# Side chain substitutions in a minibinder against a Pedobacter nuclear transport factor 2 family protein

The starting design is a helical minibinder of 77 residues, modeled against a nuclear transport factor 2 family protein from Pedobacter. All structures here are computed, so read every effect on binding as a prediction rather than a measurement.

Starting design: SVYDEMMRILRSNLSDDEKVRRVKELLRRRVSDPEEVKKLFKIFLKEPNNSRSYNALVALSLYYEELMYELMRRAAQ

Target sequence: MTPNEQLINKFYTAFAHSDFKTMQESYADDAIFNDPVFGNLNADQVRAMWQMLISRGKDLKIEFGQIEQQDEEKVTAIWKASYLFTATGKKVINNVKSSFEIKEGKITNQTDEFDFKKWAKQAFGFGGWLLGGTRNFKEKVGEQARKNLMGFMKKISQP

Computed backbone of the complex, before any changes:
Amino acid sequence: MTPNEQLINKFYTAFAHSDFKTMQESYADDAIFNDPVFGNLNADQVRAMWQMLISRGKDLKIEFGQIEQQDEEKVTAIWKASYLFTATGKKVINNVKSSFEIKEGKITNQTDEFDFKKWAKQAFGFGGWLLGGTRNFKEKVGEQARKNLMGFMKKISQP
Amino acid sequence: SVYDEMMRILRSNLSDDEKVRRVKELLRRRVSDPEEVKKLFKIFLKEPNNSRSYNALVALSLYYEELMYELMRRAAQ
Repeated sequence: MTPNEQLINKFYTAFAHSDFKTMQESYADDAIFNDPVFGNLNADQVRAMWQMLISRGKDLKIEFGQIEQQDEEKVTAIWKASYLFTATGKKVINNVKSSFEIKEGKITNQTDEFDFKKWAKQAFGFGGWLLGGTRNFKEKVGEQARKNLMGFMKKISQP
Repeated sequence: SVYDEMMRILRSNLSDDEKVRRVKELLRRRVSDPEEVKKLFKIFLKEPNNSRSYNALVALSLYYEELMYELMRRAAQ
């Protein structure tokens, strides 16, 4: 493994062991992050997001692999999250492809990609089958996710 | 209307979980037609993006599944 591949291996190994501190330390202070649900997050927000998902996750299990350096600064990986979606209590298995930019041993950019429609069918059942292809629903899910994150960040910043 | 009753619950000071539970109970009492559930989906999809419309869609999704399973059970008898 290259040093950058080792960083990403350490990142997902930490995730699989509920070690959000190691995940948080992997980011540069100016890092940016994007996924289909949370949208665009800055470094403080993505650090808090992993902490929130680990802290509030139900039956969370992480599997990962195919950590591959694509060029001098870019690494890709695939991973799978299995959990109970809190709002509905339904089981979700979400397959994610992550693309990382890494500079000086820190993540500076991360883009996560997954099939939102497939996720919604699992998370919301028959209603998710009807709703999952609509932009309005995706936007509502994203807004709620960001609201939850902001509330979590406020809570952990209180003495 | 069912919409007005849903909004009274959704605007309350209850937790999100309790709002979803109470809206689902309301839907169980007032709505037995899957087409009416679909109409309510469309209404809340057009609402502003906030916790109220999100919680409405969660409750509608859970109730729709419950209703569809009940209808399938009755059709099999």

The binder meets the target through helices 3 and 4 and the loop between them. On helix 3, binder F41 rests against target L130 and L131, and binder L45 against target L131, N136 and F137. Around the loop, target K140 forms hydrogen bonds with binder N49 and S53 and with the backbone of binder F44, E47 and P48.

Along helix 4, binder Y54 lies among target F124, V141 and Q144, and binder L57 touches target F137 and K140. Binder V58, S61 and L62 meet target A87, F124 and T88, respectively. Binder Y64, E65, M68 and M72 gather around target F126, and E65 also forms a salt bridge with target K90.

Each variant is made from, and compared with, the parent sequence, meaning the best design so far.

Variant 1. Consider Y54->T/Y64->F, which is predicted to worsen binding greatly. The variant has no reliable placement on the target, so only the old contacts offer clues. Threonine is probably too short to replace the ring lying against target F124, V141 and Q144. Phenylalanine keeps a ring for target F126 and seems the milder change, though neither is tested alone. The starting design remains the parent sequence.

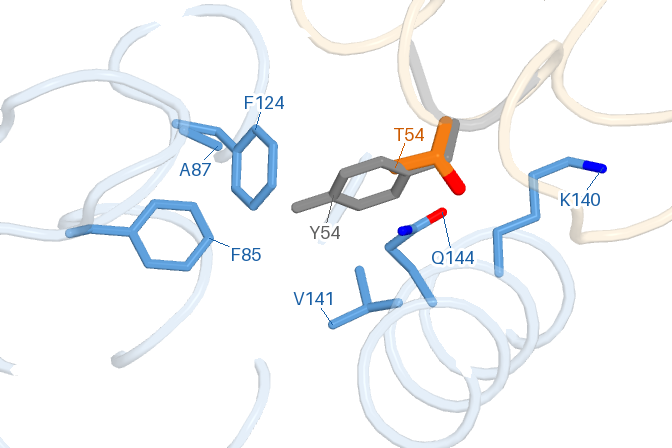
Y54->T is laid onto the parent's pose near target F124, V141 and Q144, with the old side chain gray, the new one orange and target residues blue. Dashes in these pictures mark polar contacts in a single prediction; some don't hold up in repeat predictions, and the text doesn't count them.

Variant 2. Model output for L45->F/L57->D shows severely impaired binding, with no dependable bound structure. In the parent sequence, both leucines touch target F137. Aspartate would put a charge beside that ring, a likely cost even with target K140 nearby, while phenylalanine may crowd target L131 and N136. Both leucines stay.

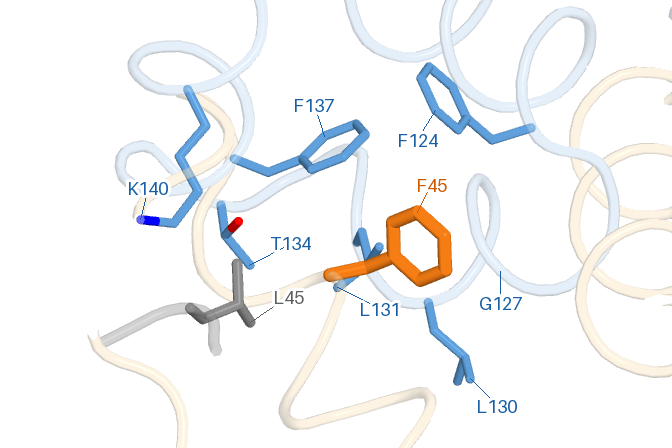
L45->F is overlaid on the parent's pose beside target L131, F137 and K140.

Variant 3. With R30->K/N50->Q, predicted binding comes out stronger than for the parent sequence. Binder N50, at the start of helix 4, only grazes target Q144. Glutamine, longer by one methylene, hydrogen bonds to target Q144 and the backbone of K140, and leans against E143. That reach plausibly explains the gain, since binder position 30, on helix 2, has no lasting target contact before or after. Both substitutions enter the parent sequence.

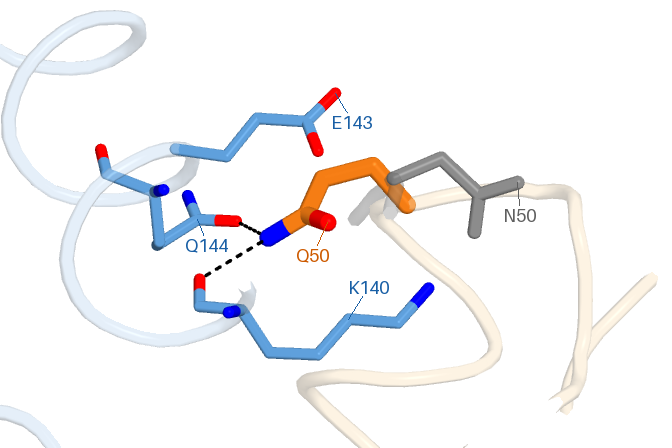
N50->Q is shown with target K140, E143 and Q144.

Variant 4. The E47->R/L62->N variant is predicted to engage the target far less strongly than the parent sequence does, and is dropped. Its position on the target is uncertain. Binder E47 bonds to target K140 through its backbone, which arginine could also do, but a positive side chain may repel that lysine. Asparagine at binder position 62 removes the nonpolar surface that rests on target T88.

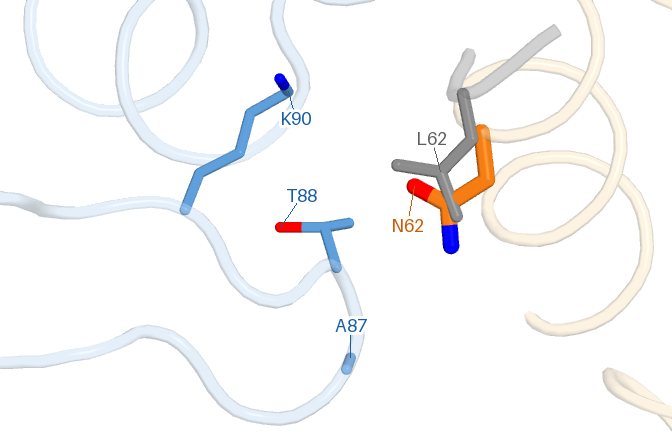
L62->N appears beside target A87, T88 and K90.

Variant 5. Under S53->Y/S61->Y, the interface is expected to become much weaker, and no convincing complex emerges. Both helix 4 serines lie close to the target, S53 at target K140 and S61 at target F124. Large rings in such places may hold the helix off the surface. Neither is kept.

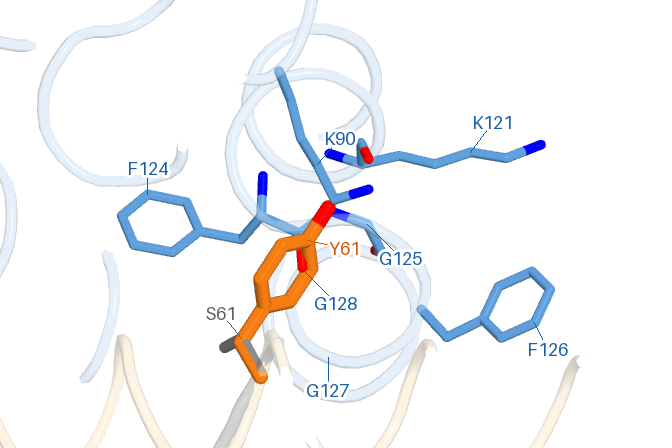
S61->Y is superimposed on the parent's pose near target F124, G125 and F126.

Variant 6. Built from the parent sequence, the Y54->A/Y64->F variant is predicted to be by far the weaker binder, and is set aside. It cannot be placed with confidence. Alanine would vacate the space that binder Y54 fills against target F124 and Q144. This echoes variant 1, but both include Y64->F, so the lost hydroxyl near target F126 could also matter.

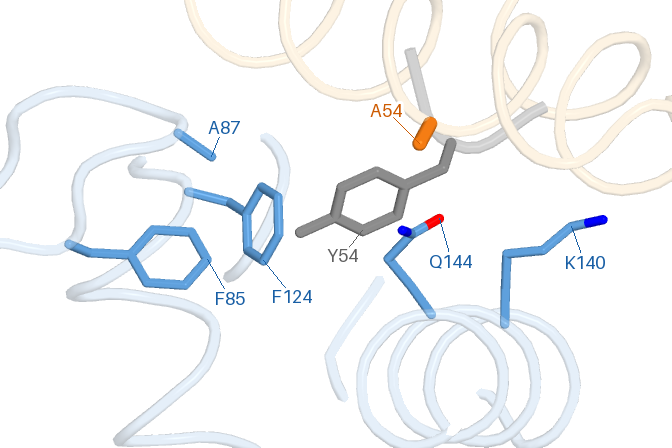
Y54->A is drawn with target F85, F124 and Q144.

Variant 7. Consider F41->M/Y54->W, which greatly improves modeled binding. Tryptophan keeps the tyrosine's contacts with target F124 and Q144 and also reaches F85, A87 and V141. Methionine retains target L131 but gives up G127 and L130, and binder L57 loses touch with target K140. The broader ring probably drives the gain by filling a hydrophobic hollow, although it is not tested alone. Both substitutions are carried forward.

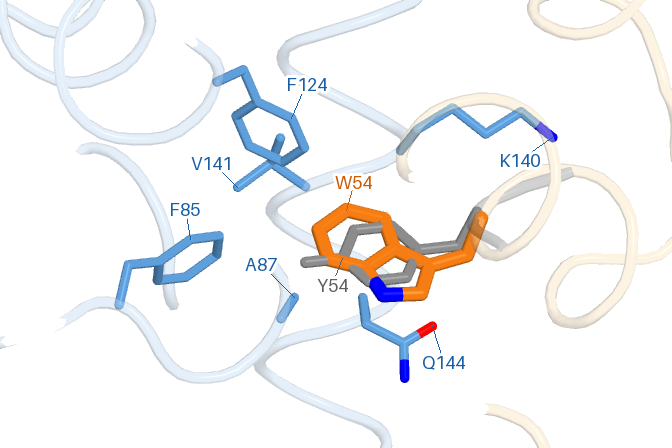
Y54->W is shown among target F85, A87, F124, V141 and Q144.

Variant 8. Model output for V58->M/S61->D indicates sharply impaired binding. Methionine trades target A87 for F124, while aspartate leaves F124 and hydrogen bonds to the backbone of target G125, F126 and G127. Helix 3 picks up contacts in that stretch too, but binder M41, W54 and L57 lose target L131, F85 and F137, respectively. The new hydrogen bonds apparently cannot repay the lost hydrophobic packing and the cost of stripping water from a carboxylate. The parent sequence stands.

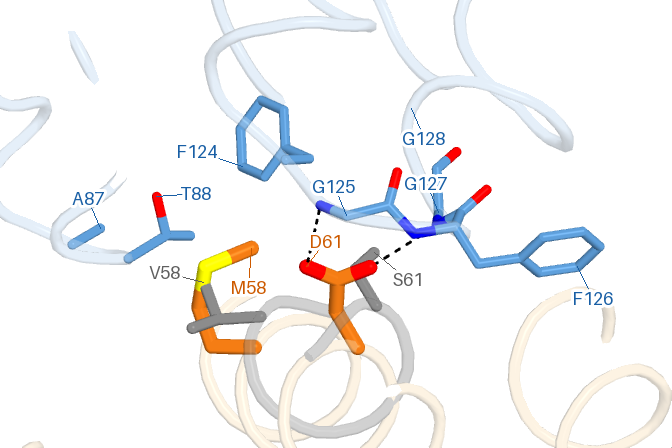
V58->M and S61->D appear with target A87, F124, G125, F126 and G127.

Variant 9. With M41->F/S53->A, computed binding comes out stronger than for the parent sequence. The restored phenylalanine covers target G127 and L130 as well as L131. Alanine still touches target K140 but lacks serine's hydrogen bond, suggesting that this bond is dispensable. Elsewhere, binder S61 and E65 gain hydrogen bonds to the backbone of target F124 and F126, respectively, and binder L57 shifts from target F137 to K140. Either substitution could be responsible, and both join the parent sequence.

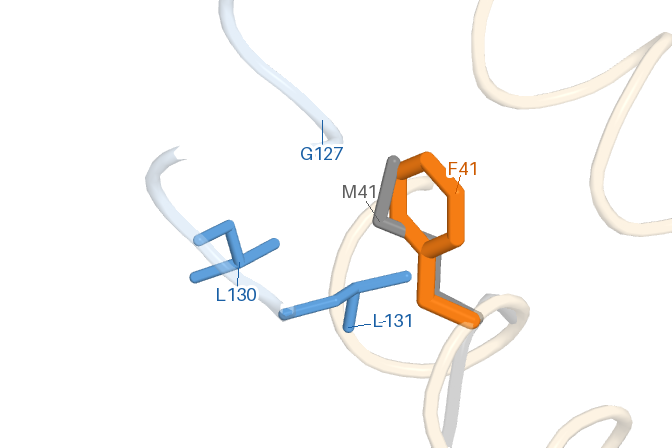
M41->F is shown next to target G127, L130 and L131.

Variant 10. The K38->A/E65->L variant engages the target far less strongly than the parent sequence in the model, and is discarded. Leucine touches target K90 and G125 but cannot reproduce glutamate's salt bridge to K90 or its hydrogen bond to the F126 backbone. On helix 3, alanine loses the lysine's contact with target L130, and binder F41 leaves its usual patch for target W129 and F137. Losing these anchors seems to shift how the binder sits.

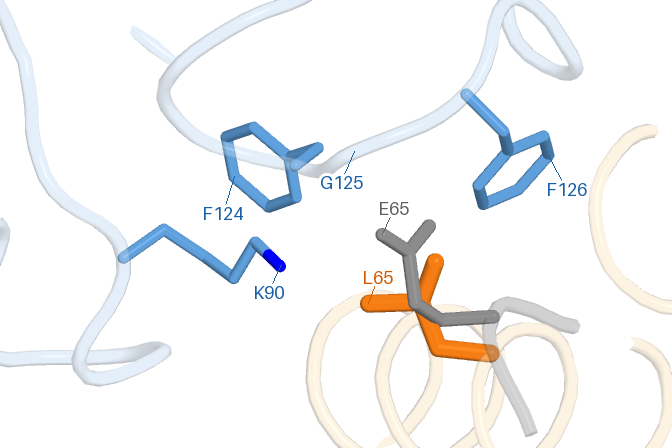
E65->L is drawn with target K90, G125 and F126.

Variant 11. Under L45->F/V58->K, the predicted interface becomes much weaker, and the bound arrangement is unresolved. Binder L45 rests on target N136 and F137, where a rigid ring may fit poorly. Lysine would bring length and charge to the small nonpolar contact between binder V58 and target A87. As in variant 2, the effect of L45->F cannot be separated from its partner's. Neither substitution is retained.

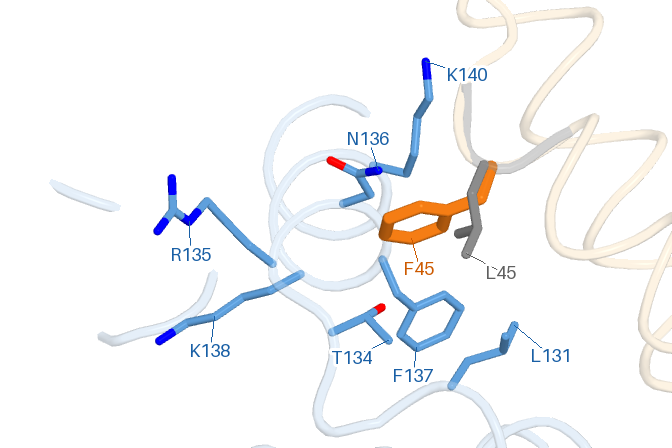
L45->F is laid onto the parent's pose near target L131, N136 and F137.

Variant 12. The K42->E/Q50->N variant, built from the parent sequence, is computed to be much the weaker binder and goes no further. Asparagine keeps contact with target E143 and a hydrogen bond to Q144, but misses the K140 backbone, consistent with variant 3. Binder position 42, on helix 3, has no persistent target contact in either form, so the contacts do not fully explain a loss this large.

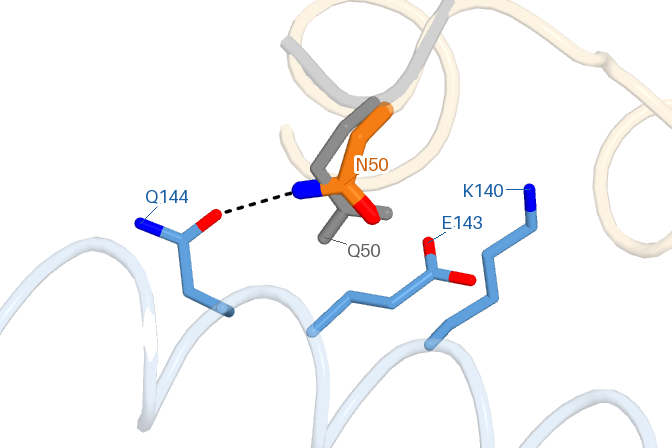
Q50->N appears alongside target K140, E143 and Q144.

Variant 13. Consider K38->E/F44->D, which is expected to worsen binding severely and yields no trustworthy placement. In the parent sequence, binder K38 lies against target L130, while binder F44 only brushes target K140. These modest contacts explain little. Replacing an aromatic ring with a charge may instead disturb the binder's own packing around helix 3. The parent sequence is unchanged.

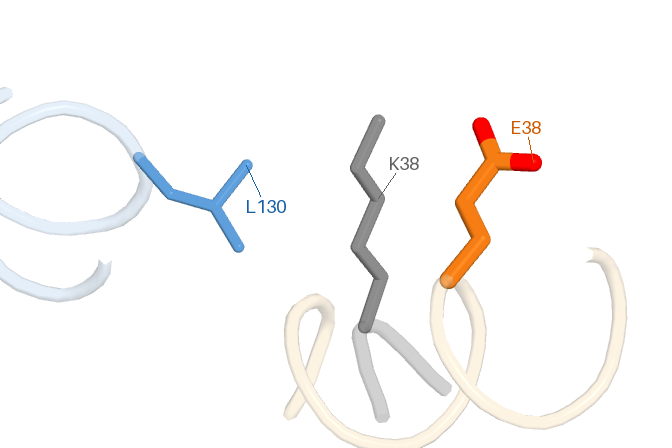
K38->E is overlaid on the parent's pose beside target L130.

Variant 14. Model output for K38->Q/L57->Y shows greatly impaired binding. Both residues touch more of the target: glutamine adds F126 to L130, and tyrosine adds F124 and F137 to K140. Farther along helix 4, however, binder Y64 loses target G127, binder M68 loses target F126, and binder E65 loses its hydrogen bond to the F126 backbone. The tyrosine may act as a wedge, gaining local contact while lifting the rest of the helix. The pair is dropped.

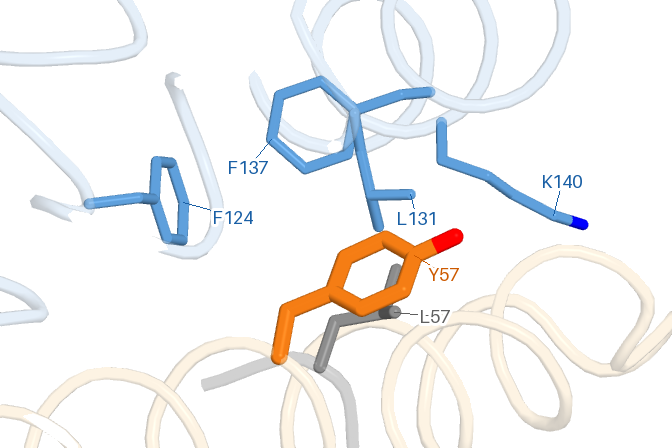
L57->Y is shown among target F124, F137 and K140.

Variant 15. With K38->R/L45->P, predicted binding comes out weaker than for the parent sequence, which stays in place. Arginine preserves the contact with target L130. Proline keeps target N136 but exchanges F137 for L131. Lost packing against the aromatic ring, together with proline's tendency to distort a helix, could account for the decline.

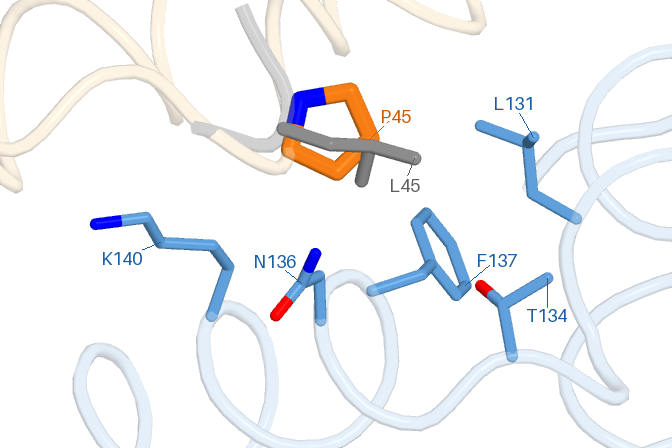
L45->P is drawn near target L131, N136 and F137.

Variant 16. The A53->E/W54->N variant is predicted to engage the target far less strongly than the parent sequence, and settles into no clear binding position. Small, polar asparagine is unlikely to replace tryptophan against target F85, F124, V141 and Q144. Glutamate might pair with target K140 in principle, but may be too large for the space alanine occupies. Neither is carried forward.

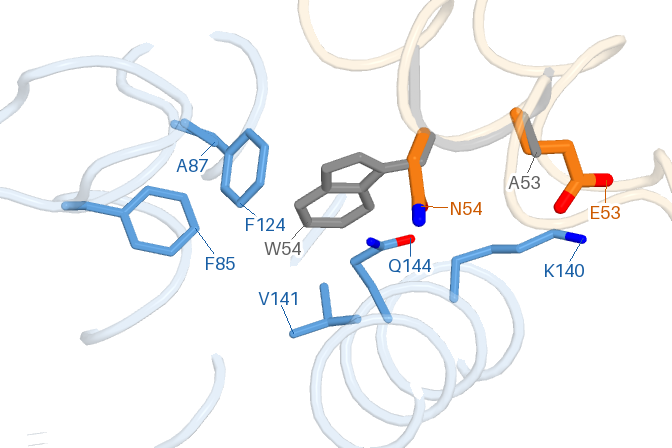
A53->E and W54->N are superimposed on the parent's pose near target F85, F124, K140 and V141.

Variant 17. Under F41->W/E65->Q, the modeled interface becomes much weaker. Glutamine reduces the salt bridge with target K90 to a hydrogen bond and loses hold of target F126, as does binder Y69. Binder S61 also loses its bond to the target backbone. Tryptophan keeps target G127 and L131, but target L130 now meets binder Y64 in place of positions 38 and 41. With variant 10, this suggests that the charge of E65 matters, though the larger ring may contribute. The parent sequence is kept.

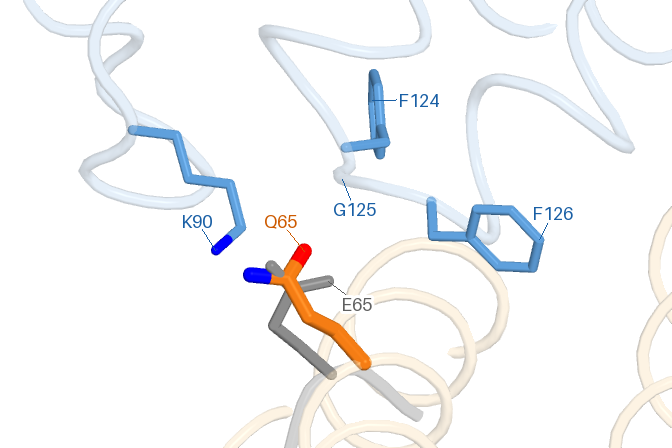
E65->Q appears with target K90, F124 and F126.

The best design overall is variant 9, which is predicted to bind far better than the starting design and has a confidently modeled interface. It carries R30->K/N50->Q/S53->A/Y54->W, with position 41 back at its original phenylalanine.

Final design: SVYDEMMRILRSNLSDDEKVRRVKELLRRKVSDPEEVKKLFKIFLKEPNQSRAWNALVALSLYYEELMYELMRRAAQ

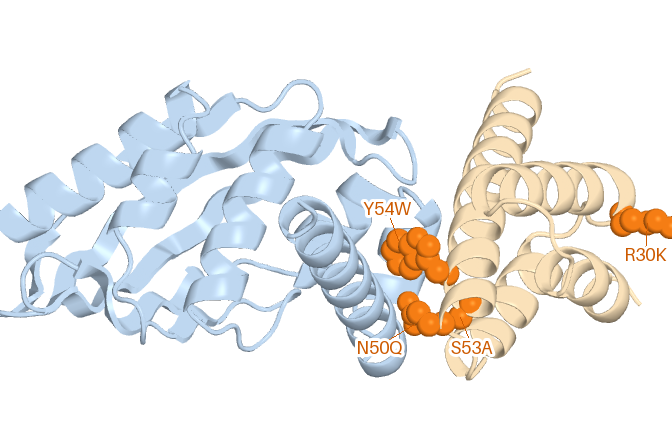
The whole final complex shows the target in pale blue and the binder in pale orange, with side chains that differ from the start as orange spheres.

For this target, the predictions favor a hydrophobic center flanked by well-placed polar groups. At the center, binder position 54 suits a large aromatic side chain, with tryptophan against target F85, F124 and V141. On one flank, glutamine at binder position 50 reaches target Q144 and the K140 backbone. On the other, glutamate at binder position 65 pairs with target K90 and the F126 backbone, while binder Y64, M68, Y69 and M72 surround F126. The favored design also keeps phenylalanine at binder position 41 against target L130 and L131, aliphatic side chains at binder positions 45, 57, 58 and 62, and small ones at 53 and 61.

The predictions disfavor shrinking binder position 54, adding rings at 45, 53, 57 or 61, placing charged or polar groups at the aliphatic contacts, removing the negative charge at 65, and putting proline at 45. Because every variant changes two residues, each preference is an inference. Judge a substitution across the whole interface, since new contacts at one position can come with losses elsewhere and weaker predicted binding.